# Mutating a minibinder against an E2 ubiquitin-conjugating enzyme

The target was a eukaryotic N-terminal E2 ubiquitin-conjugating enzyme.

Target sequence: MSNTMEKRLQKELMKLVSEPPAGVTFDSESADSKLTLWKVKVVGAKDTLYDGESFILQFKFTPKYPFESPQVIFIGPNIPVHPHIYSNGHICLSILTDDWSPALSVQAVCLSIVSMLSSCKKKVRPPDNVVYVSTCSKNPKKTNWYYHDDSQS

Starting minibinder: QEKLLKLFEAFFKELKIAAKKSNELFRSFKNASKDNDDDDDDDDSSDDALDLIFDIYFDEFDKFVSTFQKKLREALQ

The predicted pose of the binder on its target:
Amino acid sequence: MSNTMEKRLQKELMKLVSEPPAGVTFDSESADSKLTLWKVKVVGAKDTLYDGESFILQFKFTPKYPFESPQVIFIGPNIPVHPHIYSNGHICLSILTDDWSPALSVQAVCLSIVSMLSSCKKKVRPPDNVVYVSTCSKNPKKTNWYYHDDSQS
Amino acid sequence: QEKLLKLFEAFFKELKIAAKKSNELFRSFKNASKDNDDDDDDDDSSDDALDLIFDIYFDEFDKFVSTFQKKLREALQ
Repeated sequence: MSNTMEKRLQKELMKLVSEPPAGVTFDSESADSKLTLWKVKVVGAKDTLYDGESFILQFKFTPKYPFESPQVIFIGPNIPVHPHIYSNGHICLSILTDDWSPALSVQAVCLSIVSMLSSCKKKVRPPDNVVYVSTCSKNPKKTNWYYHDDSQS
Repeated sequence: QEKLLKLFEAFFKELKIAAKKSNELFRSFKNASKDNDDDDDDDDSSDDALDLIFDIYFDEFDKFVSTFQKKLREALQ
């Protein structure tokens, strides 16, 4: 049986490496032979609140990908301070959960996250950060998100 | 600069709209083929059709992303 996940990840890897979004770099030394765990370096864009900052984004895929969203979290010592990013690296972004589409890609998700960071006007944690981090599932896909629709743009 | 922030905000809004529309189409296709019973008639052709449909949607999203990346690269020059 051809594996839809493997075909898709190979196509996406080629695209991410050949046409990376600005500030996004696939970490080829982090990839193992299974391609089910990806690490991506994200550099804050110039003239944003994250200018000069560098973050590590981890993608974890299940065998049902792309029909299930990947688990996407920030890891490492630098977790961006953002109203939609929890201090444990979990990301409140609807396309990673309820609005996921099999047509989306790692490249599109990376660009969406860079856009979310770049549009940030105030570096604060989500208001429920302490409670969320102490009570949440380790898998953010199983969390009932409060999508804080900040009308501030 | 603030011009770049507006560009990123616009992309974020457009991406969410496109993903939502694509997901609605996916659910519509799923409903049209609801009751995925294990009748052993022509199931192999339906798997090929599903793959083809999502390759088409993936390519549409890829074009959208590539267009935005080009605009972003030009704005950063």

Every structure and binding effect described here was computed rather than measured.

## F11->D + F58->H

F11->D + F58->H was a probable impairment to binding. In the starting design, our first template, F11 lay against target L111 and F58 against target R8, K11 and E12. The mutant could not be placed reliably on the target, perhaps because both nonpolar rings had given way to polar groups. The template stayed.

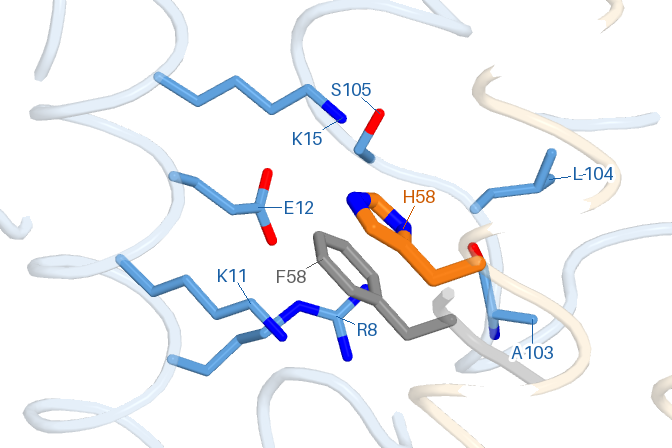
F58->H near target R8, K11 and E12, with the old side chain gray, the new one orange and target residues blue. In every panel, a dashed line is a polar contact in that particular model; the description keeps to bonds found in a majority of the models.

## F58->L + F61->P

The predicted outcome of F58->L + F61->P was a less stable complex, and the pair was dropped. F61 had rested on target A103 and L104, but the mutant's position was too uncertain to read new contacts. Leucine offers less surface than F58 did, and proline may have disrupted the binder's second helix.

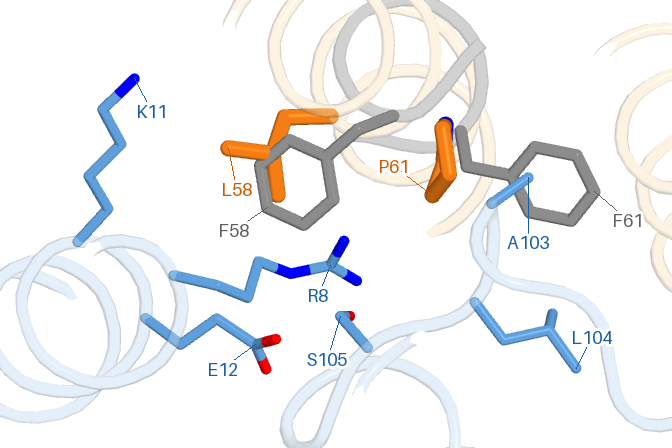
F58->L + F61->P with target R8, K11, E12 and A103 to S105.

## K16->L + F61->I

Following K16->L + F61->I, the binder was expected to hold the target more tightly, and it became the template. In the first helix, K16 had only grazed target S94, whereas leucine settled against target D99. I61 kept the contacts with target A103 and L104, suggesting that this spot did not need a ring.

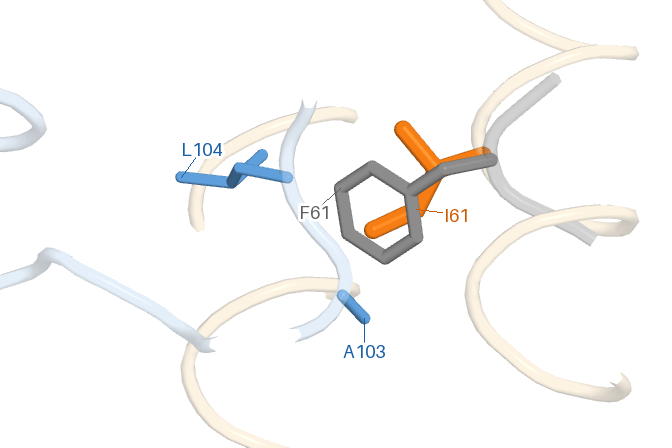
F61->I beside target A103 and L104.

## F54->N + I61->W

The computed guess was that F54->N + I61->W greatly weakened binding, so it was discarded. F54, in the second helix, had covered target F67 and P102, and the mutant found no dependable placement. Asparagine may have suited that nonpolar patch poorly, or tryptophan may have been too bulky beside target A103 and L104.

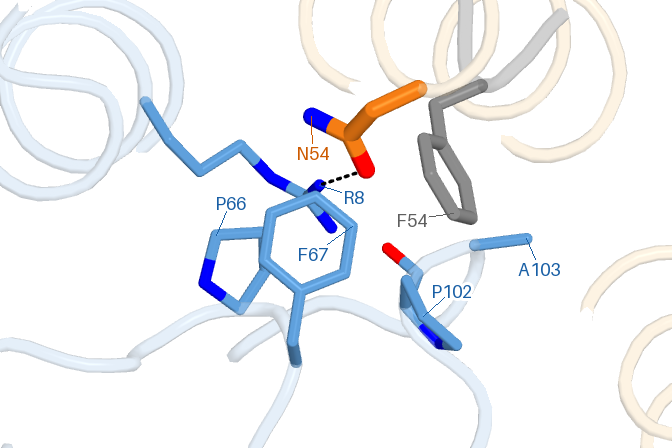
F54->N near target F67, P102 and A103.

## Q69->I

Q69->I made predicted binding stronger and joined the template. Late in the second helix, glutamine had touched target P21 and L111. Isoleucine kept both and added target Q107. A hydrocarbon side chain is a natural partner for proline and leucine, which plausibly explains the gain from this lone mutation.

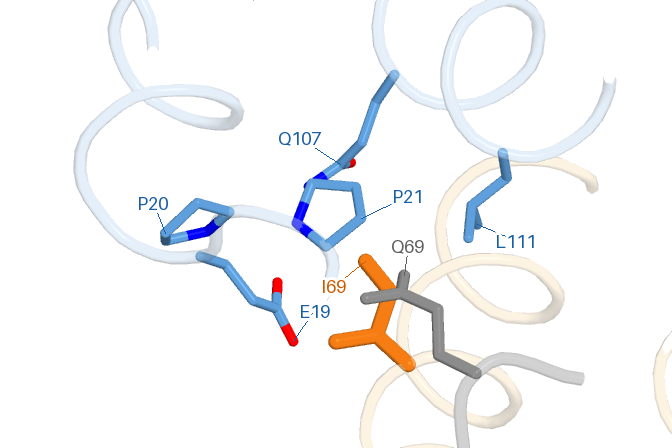
Q69->I among target P21, Q107 and L111.

## K20->R + D51->I

K20->R + D51->I was a probable improvement in binding and was carried forward. K20 had leaned on target D99, and arginine added a salt bridge to it. D51 had brushed target F67, while isoleucine made no lasting contact at this stage. The bridge is the visible explanation, though isoleucine may have contributed too.

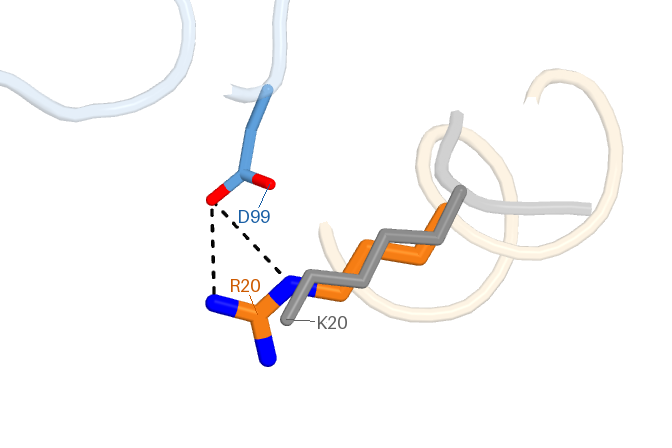
K20->R facing target D99.

## F8->E + I69->T

The modelled outcome of F8->E + I69->T was a sharply destabilized complex, leaving the template in place. F8, early in the first helix, had covered target V114, S115 and S118. Glutamate lost V114, despite finding a hydrogen bond to the backbone of target S119. T69 kept target P21 but lost Q107 and L111. Shedding nonpolar contact at both sites likely outweighed the new bond.

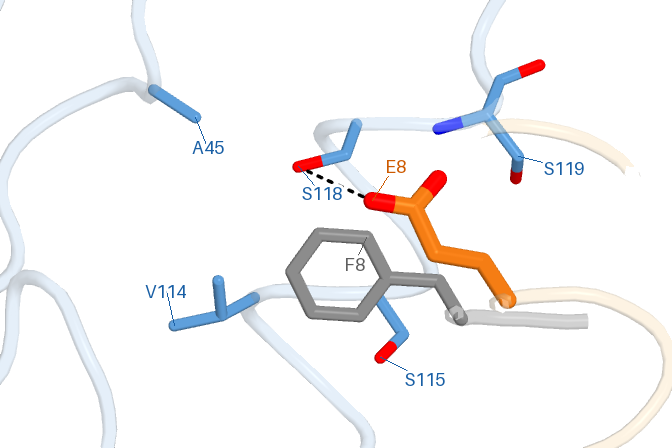
F8->E near target V114, S115, S118 and S119.

## L5->M + L72->W

Following L5->M + L72->W, the binder was predicted to bind less tightly, and neither mutation was kept. Position 5 shifted from target S118 to S119 and K121. W72 retained leucine's contact with target A22 and added L111 and V114, while binder Q1 let go of target D47. These contacts do not readily explain the decline.

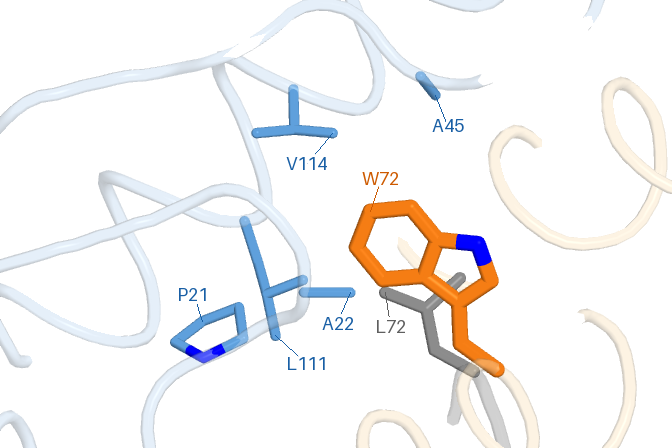
L72->W with target A22, L111 and V114.

## V65->T

The best guess from the prediction was that V65->T left binding about unchanged, so the template kept valine. V65, in the second helix, had touched target Q107 and A108, and threonine held only Q107. The two side chains have nearly the same shape, which may be why a hydroxyl was tolerated.

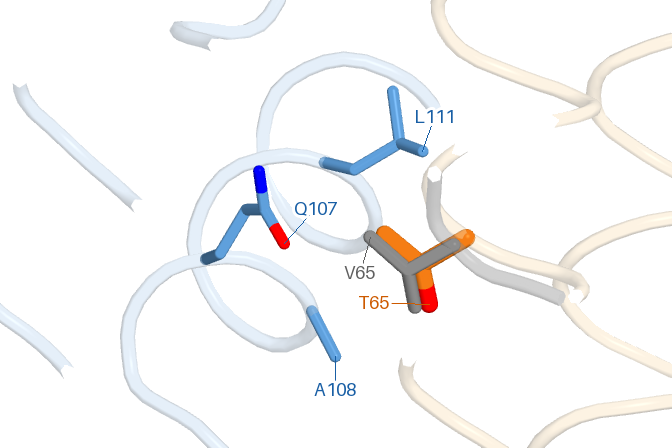
V65->T beside target Q107, A108 and L111.

## A19->V + F54->D

A19->V + F54->D made computed binding much weaker and was set aside. V19 added target D99 to alanine's contact with L104, but binder L16 and R20 lost their packing against D99. D54 stayed on target F67 and P102, gaining a salt bridge to R8 and a hydrogen bond to the A103 backbone. Burying a charge may have cost more than those bonds repaid, or valine may have crowded its neighbors.

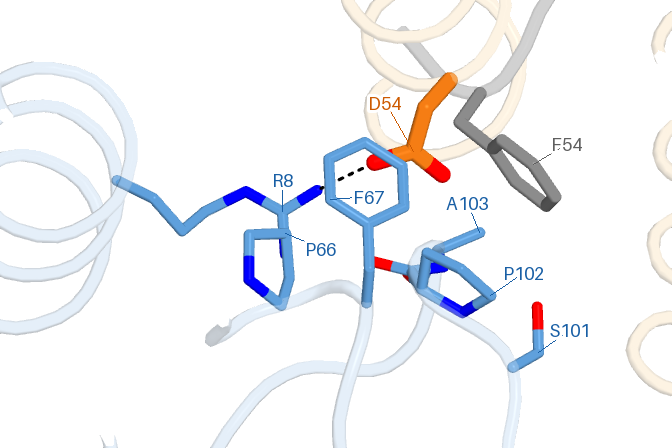
F54->D among target R8, F67, P102 and A103.

## F54->T + L76->Y

F54->T + L76->Y was a probable improvement and became the template. T54 kept target F67 and P102 but gave up A103, while binder F26 picked up P102 and A103. Near the binder's C-terminus, L76 had scarcely reached target A22, whereas tyrosine lay against A22 and A45. Position 54 evidently could do without a ring, and threonine's methyl group may suit the patch better than asparagine or aspartate did.

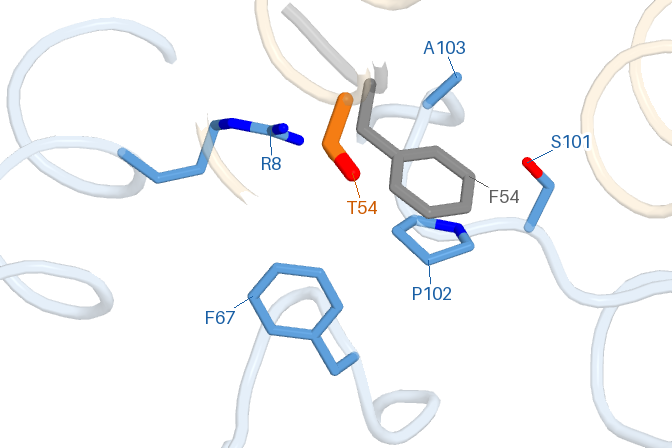
F54->T near target F67, P102 and A103.

## F8->Y + L16->K

The expected outcome of F8->Y + L16->K was a less stable complex, so the template stood. Y8 preserved phenylalanine's contacts with target V114 and S115 and added S118. K16 only skimmed target D99, where leucine had sat firmly. That points tentatively to position 16, although a cost from tyrosine's hydroxyl cannot be excluded.

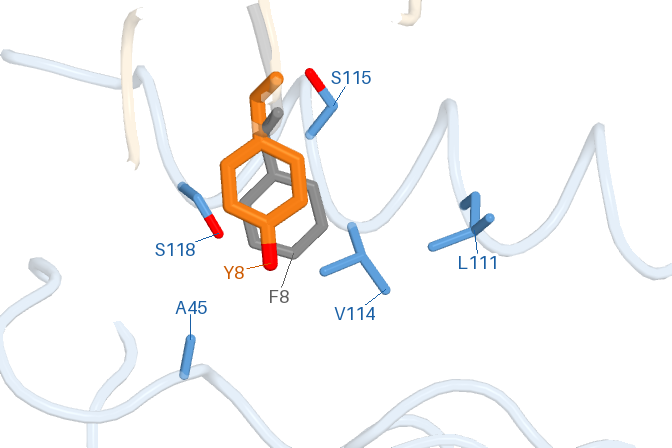
F8->Y beside target V114, S115 and S118.

## D48->N + Y76->F

Following D48->N + Y76->F, the binder was predicted to bind about as tightly as the template, which was retained. Neither residue at position 48 engaged the target consistently. F76 kept target A22 and lost A45, suggesting that the ring mattered more than its hydroxyl.

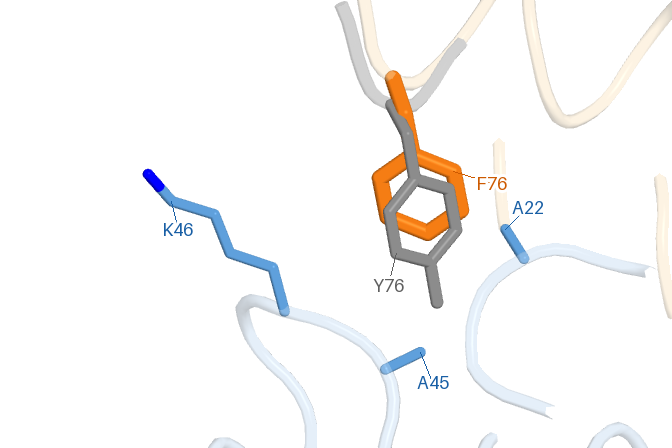
Y76->F near target A22, A45 and K46.

## F12->W + D59->P

The model's guess was that F12->W + D59->P weakened binding severely, and the pair was discarded. W12 added target I95 to phenylalanine's contacts with L93 and S112. P59 lost aspartate's salt bridge to target K11, and binder D55 lost its bridge to target R8. Proline probably distorted the second helix, though tryptophan's bulk may also have hurt.

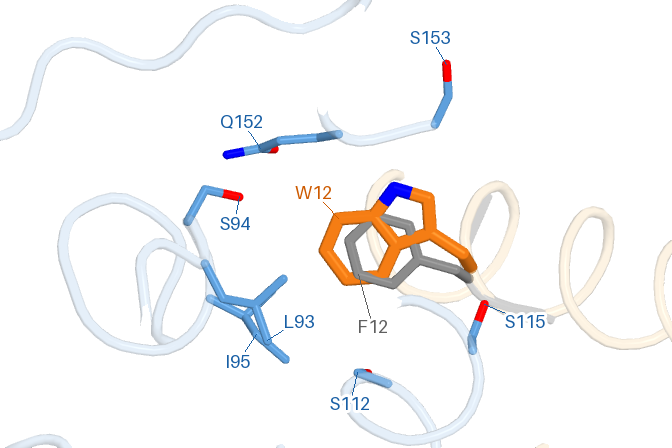
F12->W among target L93, I95 and S112.

## L16->M + L72->Y

L16->M + L72->Y made modelled binding essentially no different and was not adopted. M16 kept leucine's contact with target D99 and added I95, while Y72 touched target A22 as leucine had. Methionine apparently served as a comparable nonpolar substitute.

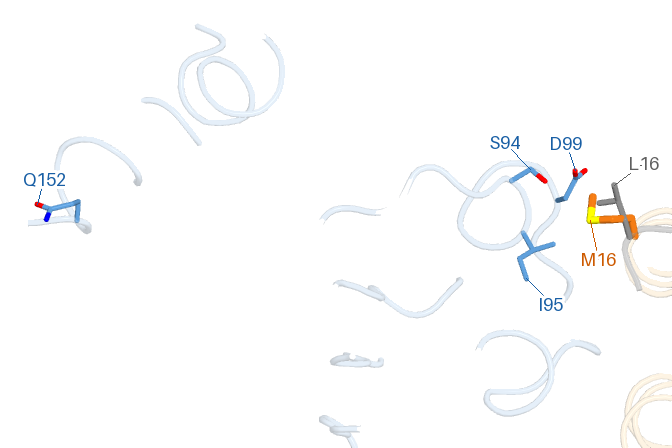
L16->M beside target I95 and D99.

## E9->N

E9->N was a probable wash for binding, and the template kept glutamate. Both side chains merely brushed target S115 from the first helix, so the charge at this peripheral position seemed to matter little.

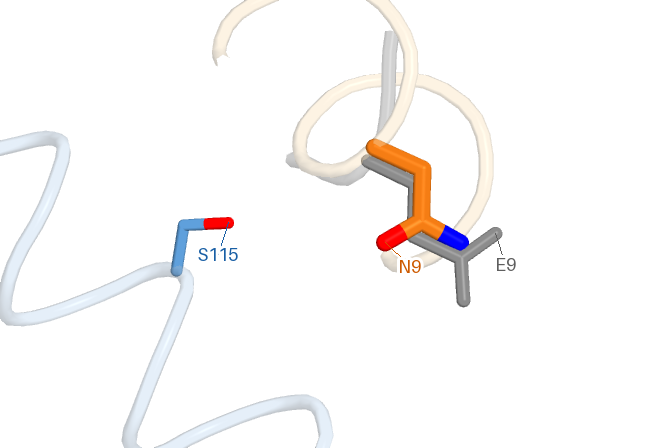
E9->N near target S115.

## L5->I + D41->G

The predicted outcome of L5->I + D41->G was a more stable complex, and both mutations entered the template. Position 5 moved from target S118 and S119 to T48, and binder L4 gained target K46. Position 41, in the binder's acidic loop, had no lasting contact before or after. The new fit at the N-terminus may be responsible, but an indirect effect of glycine is also possible.

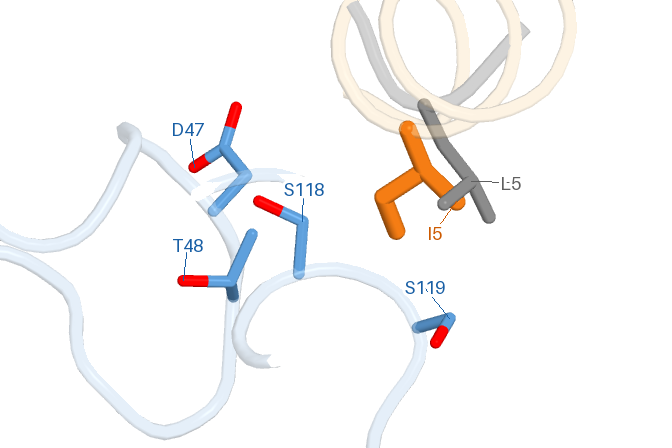
L5->I with target D47, T48, S118 and S119.

## F8->M + Y76->L

Following F8->M + Y76->L, the binder was expected to bind less tightly, so the template remained. M8 touched target S115 and S118 but lost A45, V114 and the backbone hydrogen bond with S115. L76 hardly reached target A22, where tyrosine had rested, and binder L4 and I5 lost their contacts too. Removing both rings likely loosened this end of the interface.

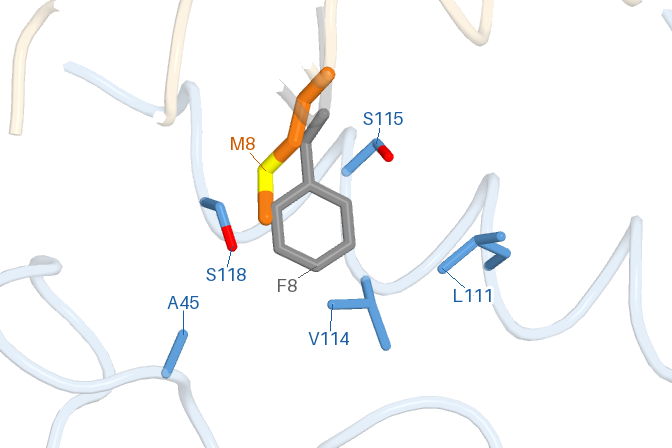
F8->M near target A45, V114, S115 and S118.

## The best design

The best design was the template completed by L5->I + D41->G. It also carried K16->L, K20->R, D51->I, F54->T, F61->I, Q69->I and L76->Y. Its predicted binding was far better than that of the starting design, and its interface was modelled with confidence.

Final sequence: QEKLIKLFEAFFKELLIAARKSNELFRSFKNASKDNDDDDGDDDSSDDALILITDIYFDEIDKFVSTFIKKLREAYQ

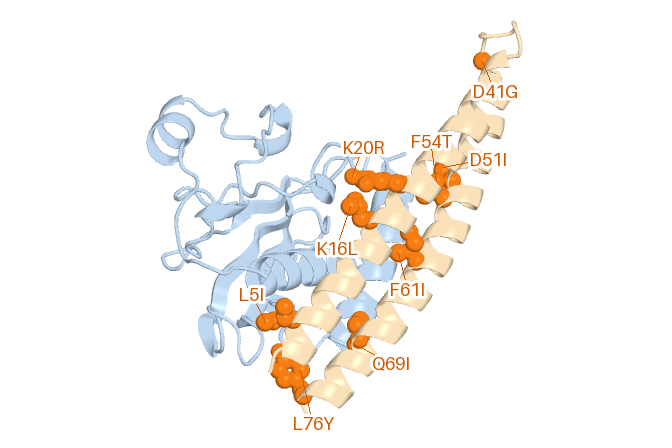
The whole final complex, with the target pale blue, the binder pale orange and side chains that differ from the start as orange spheres.

## What this target wants from a binder

The predictions favored nonpolar coverage of the target helix bearing L111, V114 and S115, supplied by binder F8, F11, F68 and I69. Isoleucine at 69 was the only gain traced to a single mutation, so the other preferences are less certain. Nearby, an aromatic ring at binder 76 suited target A22, and I5 suited target T48.

Along the target stretch from L93 to S105, the models favored F12 against L93 and I95, leucine or methionine at binder 16, and R20 paired with target D99. Compact I61 and T54 sufficed against target A103 and the F67 and P102 patch, respectively. By the end, binder I51 also touched target F67.

On the target's first helix, the favored design used the broad ring of F58, flanked by binder D55, D59 and D62 forming salt bridges to target R8, K11 and K15.

The predictions argued against proline within the second helix, acidic residues at binder 8, 11 or 54, and replacing F8 or F58. Every mutant that introduced tryptophan also fared worse, though always alongside another mutation. Extra contacts alone were no guarantee of tighter predicted binding.